# Fitting a minibinder to the strands of PilZ

A surface that mixes exposed hydrophobic side chains with charges poses an awkward chemical problem: a binder has to cover the former without stripping the latter of water or partners. The site on the pilus assembly protein PilZ from Hyphomicrobiales was of this kind, built from strands and their neighboring loops. The structures and binding outcomes described here all came from computation, and none was measured.

Target sequence: MENRQHLRKRTFLGAKIVLDGGHSVFDCVVRDLSEAGARLKVQNVVSVPETFKLQISDGRTYKATVKWRRIDAVGVSFSED

Starting minibinder, 71 residues: SERYFRILRRHGLGEAVRIFRRAMDEAELEELFDAIVNKGLSAEEIARKFPINDPNIFRMLESMIRVLQAQ

A model of the two together, with the target as the first chain:
């Protein structure tokens, strides 16, 4: 069993929140990243849907689900595949 | 930090201001501006500290450094 899913690494990575097969794309910045989730800094939290694809500038892609929302940030969990 | 953001916006760096203000809390911004203005660190040195490995964000950092160190 892998127990590193909550190990958070501080990051400063550009990323895109991608919806509906690319019909809507929002920029964000990833500030905390683990195998299980991330904290995303976003301009408009209200526009971020409950589920979306996260494309990180280094090529990593995740299916993300919102776990919490703040005024300028969202916490997400990643699906395992 | 508002003084530096005002200078940056006047020099056409509004997008960089938006990104860095959104991404960093006040303590991080104070550390960033101290590194640029008081310690005179290079973009590479600063990028190692945060870390910044996104090429577009790195170019924004370079531009911010040029403007602020010219003041």
């Amino acid at each position: 069993m892998e127990n590193r899913q909550h190990l958070r690494k501080r990051t400063f990575l550009g990323a895109k929140i991608v919806l509906d097969g690319g019909h809507s794309v929002f920029d964000c910045v990833v500030r905390d990243l683990s195998e299980a989730g991330a904290r995303l800094k976003v301009q408009n939290v209200v526009s971020v849907p409950e589920t979306f694809k996260l494309q990180i500038s280094d090529g990593r892609t995740y299916k993300a689900t919102v776990k919490w929302r703040r005024i300028d940030a969202v916490g997400v969990s990643f699906s395992e595949d | 930090s508002e003084r530096y953001f005002r200078i940056l916006r006047r020099h056409g760096l509004g997008e960089a201001v938006r990104i860095f203000r959104r991404a960093m809390d006040e303590a991080e911004l104070e550390e960033l501006f101290d590194a640029i203005v008081n310690k005179g660190l290079s973009a590479e040195e600063i990028a190692r500290k945060f870390p910044i490995n996104d090429p577009n964000i790195f170019r924004m950092l370079e531009s911010m450094i040029r403007v602020l160190q010219a003041q």

In the starting model, the binder's Phe20, Ala23, Met24, Ile52 and Ile57 gathered around Phe12, a loop residue of the target. Binder Glu28 and Asp54 supplied polar contacts. Each candidate carried mutations in the binder and was compared with the parent sequence, meaning the best design up to that point.

## The polar contacts and helix 2

The first candidate, R18S/E28Y, replaced Arg18 in helix 2, which had no steady target contact, and Glu28 in helix 3, which formed a salt bridge with target Arg31. It ranked lower and could not be placed on the target with confidence. Loss of the charge pair was a plausible cause, though the two mutations were not separated.

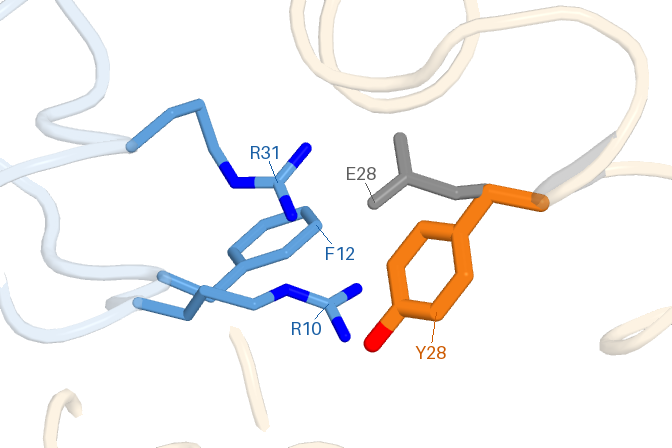
E28Y, laid onto the earlier design's pose, with the old side chain gray, the new one orange, and target Arg10, Phe12 and Arg31 blue. Here and below, any dashes link polar atoms that lie close in one sampled model; the text counts only contacts that most of the models share.

E28I/D54N changed the same glutamate along with Asp54, a loop residue that hydrogen-bonded to target Ser57 and the backbone of target Gly14. The predicted effect was negative, and no reliable binding mode emerged. Two interface carboxylates had gone at once, and either loss could have been responsible.

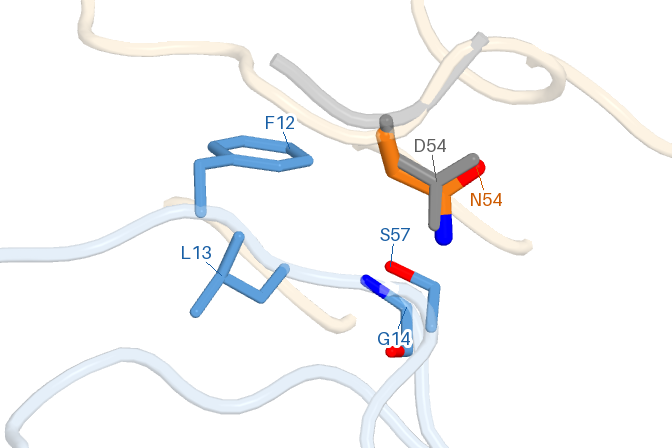
D54N, laid onto the earlier design's pose, with target Phe12, Leu13, Gly14 and Ser57.

D54E alone lengthened that partner of target Gly14 and Ser57 by one methylene. It was predicted to be deleterious, leaving the binder's position uncertain. Since the charge was preserved, these hydrogen bonds probably depended on the shorter reach of aspartate.

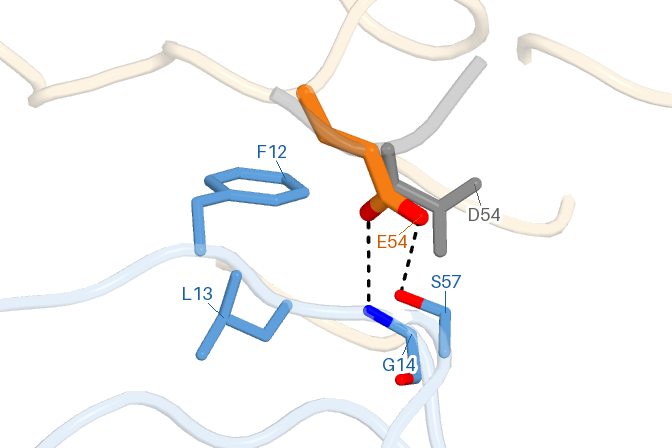
D54E beside target Phe12, Leu13, Gly14 and Ser57.

In helix 2, I19D replaced an isoleucine that only grazed target Val29. This candidate ranked lower and gave no dependable complex. A carboxylate is costly to desolvate, which may have made it a poor neighbor for the valine.

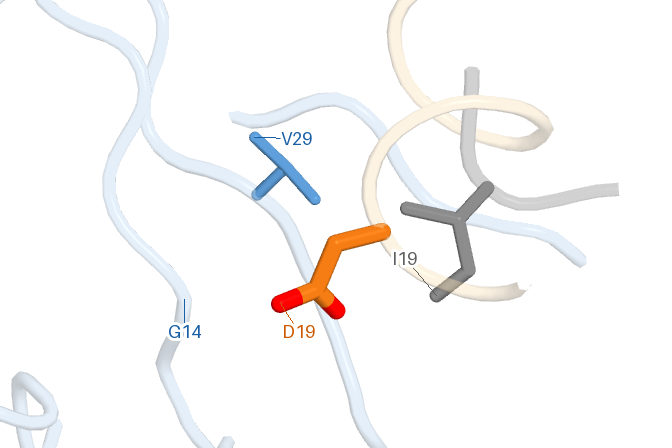
I19D with target Gly14 and Val29.

E28W/I57V altered both the salt-bridge partner of target Arg31 and Ile57 in helix 5, which rested against target Phe12 and Leu13. The pair was expected to reduce affinity. Without a trustworthy pose, I could not tell whether the lost charge, the bulky indole or the shorter side chain at binder position 57 mattered most.

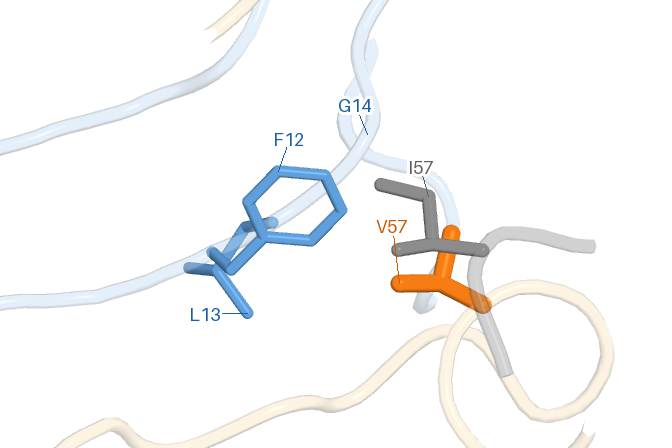
I57V with target Phe12, Leu13 and Gly14.

## Along the target's strands

With the starting design still the parent sequence, P51A replaced a loop proline that lightly brushed target Arg10, Thr11 and Phe12. The predicted effect was large and positive, and the mutation was carried forward. Ala51 settled against Arg10 and Thr11 and made a backbone-to-backbone hydrogen bond with Phe12. Nearby, binder Lys49 gained a backbone hydrogen bond to target Arg10, and binder Asn53 met target Leu13. Proline lacks an amide hydrogen and restricts the chain, so its removal probably let the loop pair with the target's main chain.

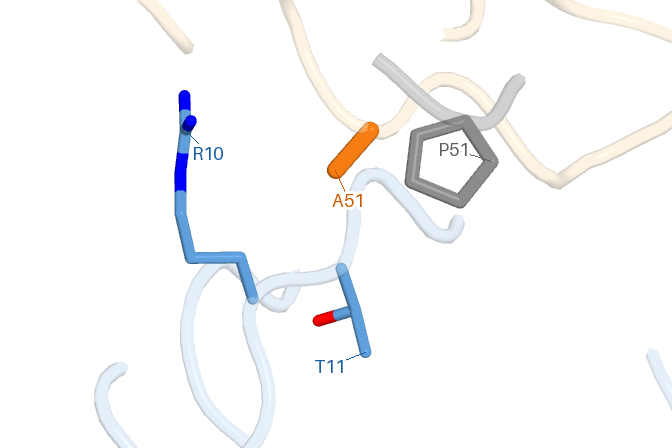
P51A beside target Arg10 and Thr11.

I19T revisited the helix 2 isoleucine, now in glancing contact with target Phe12 and Val29. It was predicted to be beneficial and joined the parent sequence. Thr19 only skimmed Val29, while binder Arg22 shifted from target Lys41 to Asp27 and binder Lys49 lost its bond to target Arg10. These contacts did not readily explain the gain, although a small, neutral polar group may have suited this margin better than isoleucine or a charged aspartate.

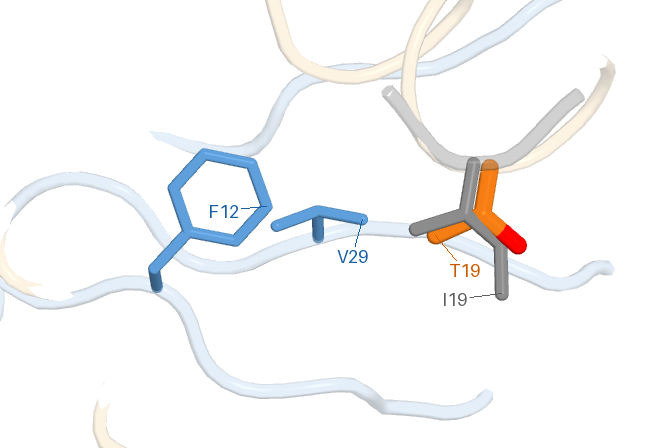
I19T with target Phe12 and Val29.

R22I/A23G changed adjacent residues of helix 2. Arg22 had lain against target Asp27, Cys28 and Val42, while Ala23 had touched target Phe12 and Val29 and made a backbone hydrogen bond to target Arg31. The combination was expected to enhance affinity, and both mutations were kept. Ile22 covered Cys28, Val29 and Val42, and Gly23 retained the backbone bond while giving up alanine's packing. Elsewhere, binder Arg18 formed a salt bridge with target Asp27, binder Lys49 regained target Arg10, and binder Asn53 moved from target Leu13 to Thr11. A branched hydrocarbon seemed well matched to this nonpolar patch, and glycine may have allowed a closer approach, but neither could be credited alone.

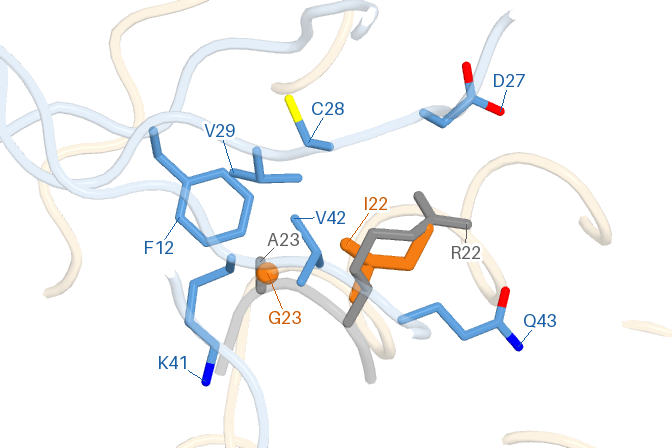
R22I/A23G with target Phe12, Asp27, Cys28, Val29, Lys41, Val42 and Gln43.

## Around target Arg31 and Arg10

E28L exchanged the glutamate paired with target Arg31 for a hydrocarbon of similar size. The candidate ranked lower, and Leu28 made only marginal contact with the arginine. This single mutation suggested that the salt bridge itself was valuable, in keeping with the earlier double mutants that lacked it.

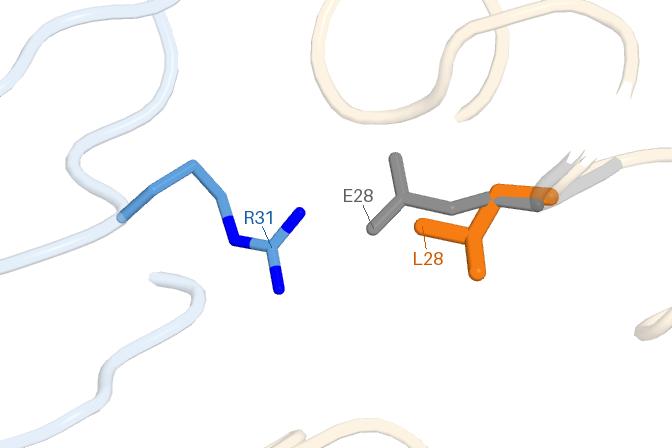
E28L with target Arg31.

A51G removed the methyl group from the loop residue that leaned on target Arg10 and Thr11 and bonded to target Phe12. It was predicted to be deleterious. Gly51 kept the main-chain hydrogen bond but lost the packing, so an available amide was apparently only part of what alanine offered. Glycine may also have loosened the loop.

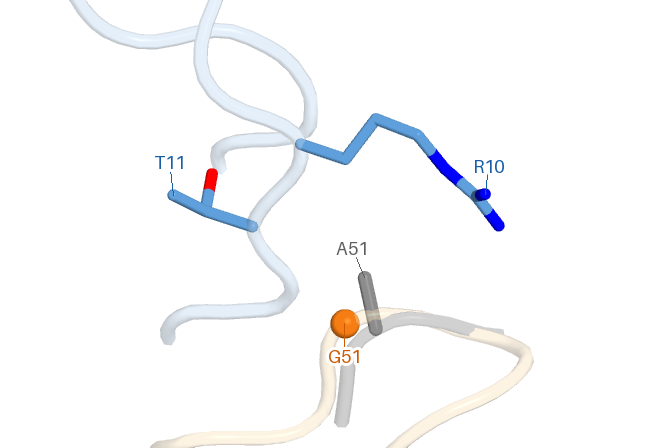
A51G beside target Arg10 and Thr11.

G23L added a side chain where glycine had contributed just its backbone bond to target Arg31. This candidate ranked far lower, with no convincing placement on the target. Most likely, helix 2 passed too close to the surface here to accommodate leucine.

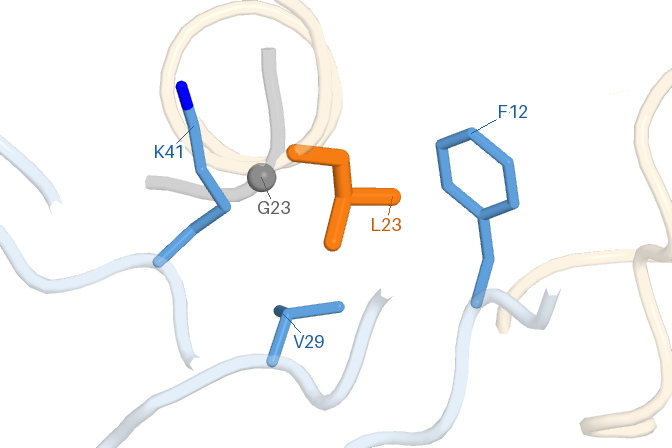
G23L with target Phe12, Val29 and Lys41.

A51S put a hydroxyl on the alanine lying against target Arg10 and Thr11. The mutation was predicted to be neutral, and the parent sequence kept alanine. Ser51 preserved that packing and the main-chain bond to target Phe12, although binder Lys49 lost its bond to Arg10. A small side chain on a backbone free to pair seemed sufficient.

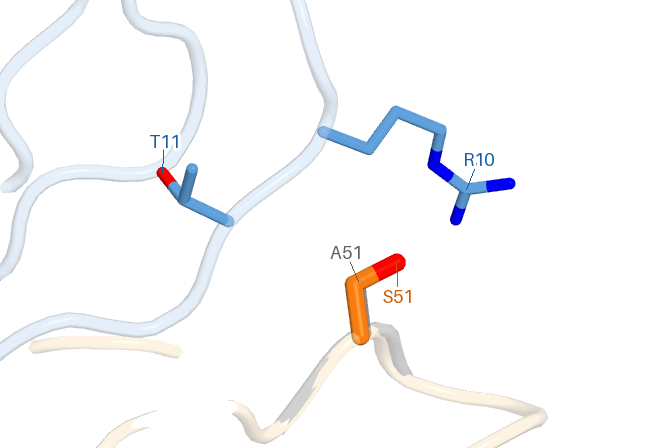
A51S beside target Arg10 and Thr11.

In helix 4, K49T replaced the lysine whose backbone hydrogen-bonded to target Arg10. It ranked about level with the parent sequence and was not adopted. Thr49 made the same bond, presumably because a main-chain contact asked little of the side chain.

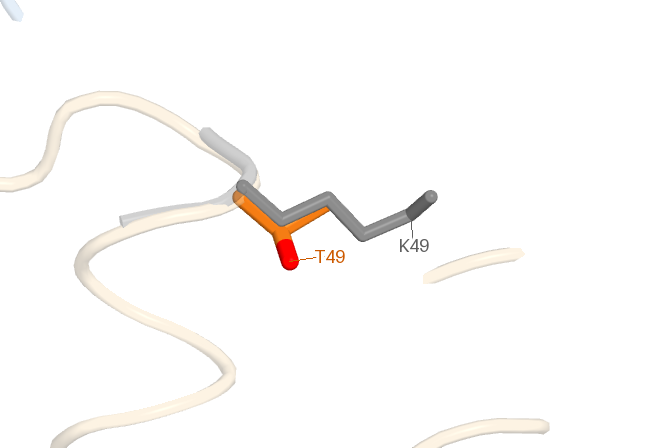
K49T, with no target residue close enough to be drawn.

## The loops flanking target Phe12

D54S shortened the aspartate that touched target Leu13 and hydrogen-bonded to target Gly14 and Ser57. The predicted effect was negative. Ser54 made neither bond and merely grazed target Phe12, Leu13 and Ser57. In addition, binder Asn53 lost a hydrogen bond to the Phe12 backbone, and binder Ile57 came away from Leu13. Taken with D54E, this suggested that a carboxylate at aspartate's length helped position the whole segment.

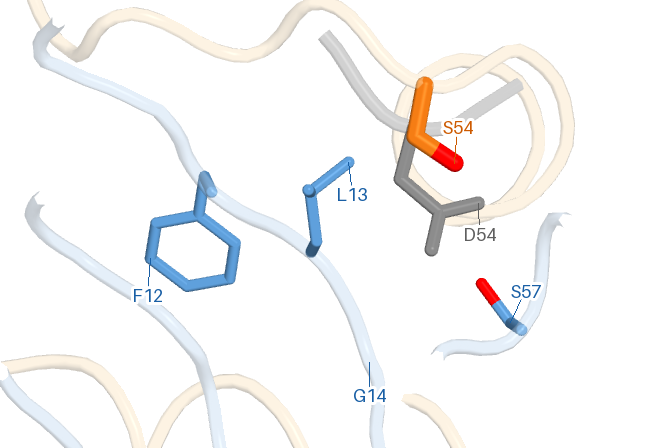
D54S with target Phe12, Leu13, Gly14 and Ser57.

M24E placed an acid at the loop methionine that lay against target Phe12. It was expected to reduce affinity sharply. Glu24 still touched the ring, and binder Ile22 even gained contact with target Lys41, so lost contacts did not account for the result. The likelier cost was holding a charge against a nonpolar surface.

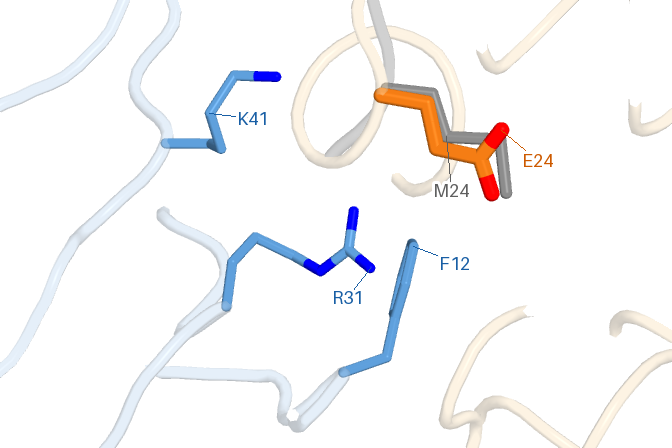
M24E with target Phe12, Arg31 and Lys41.

Just before that loop, I22V/G23N changed the isoleucine covering target Cys28, Val29 and Val42 and the glycine bonded to target Arg31. The pair was predicted to be strongly deleterious, and its binding mode was unresolved. Crowding by asparagine would have agreed with G23L, but reduced packing by valine could also have contributed.

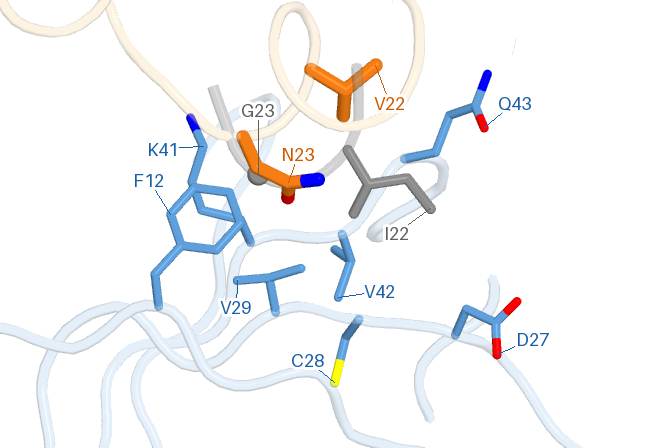
I22V/G23N with target Phe12, Asp27, Cys28, Val29, Lys41, Val42 and Gln43.

M24D substituted a shorter acid for the methionine on target Phe12. It ranked far lower. Asp24 stayed against the ring and formed a salt bridge with target Arg31, while binder Ile22 reached target Lys41 and binder Asn53 lost its contact with target Thr11. Even a new ion pair apparently could not repay the exchange of a hydrophobic side chain for a charged one.

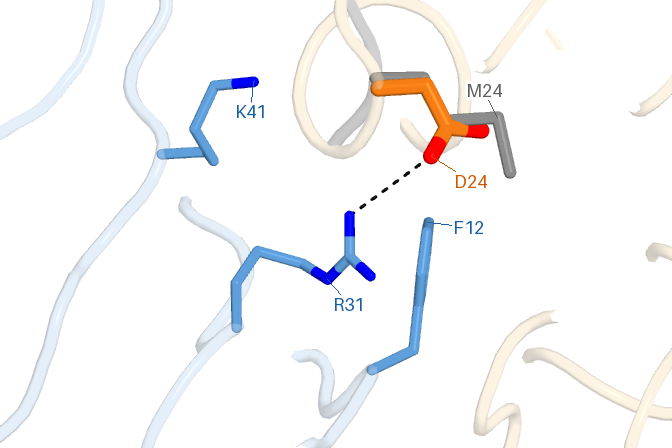
M24D with target Phe12, Arg31 and Lys41.

## The interface as a whole

The best design carried I19T/R22I/A23G/P51A. It ranked far higher than the start, and its interface was predicted with confidence.

Its sequence: SERYFRILRRHGLGEAVRTFRIGMDEAELEELFDAIVNKGLSAEEIARKFAINDPNIFRMLESMIRVLQAQ

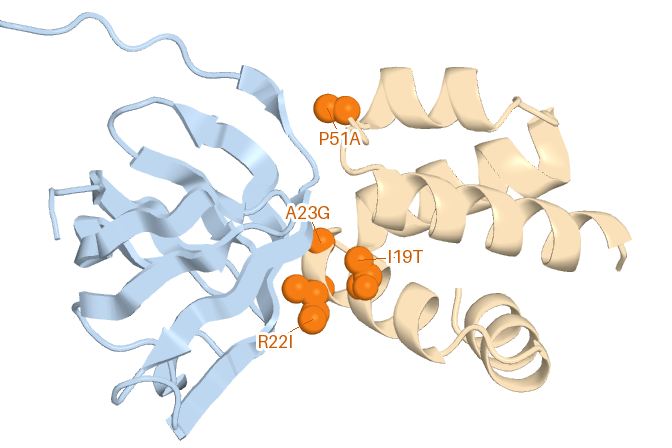
The whole final complex, with the target pale blue, the binder pale orange, and side chains that differ from the start as orange spheres.

The predictions favored a hydrophobic enclosure for target Phe12, supplied by binder Phe20, Met24, Ile52 and Ile57. Beside it, they favored alanine or serine at binder position 51, able both to pair with the target's backbone and to rest against target Arg10 and Thr11. The preferred polar anchors were binder Glu28 for target Arg31 and binder Asp54 for target Gly14 and Ser57. Along helix 2, the models preferred Thr19 and the combination of Ile22 and Gly23, which covered target Cys28, Val29 and Val42 while binder Arg18 paired with target Asp27. Binder position 49 worked through its backbone and accepted lysine or threonine.

The binder features to avoid, by these predictions, were aspartate at position 19, either acid at 24, bulk at 23, proline or glycine at 51, a nonpolar residue at 28, and a longer or shorter substitute for Asp54.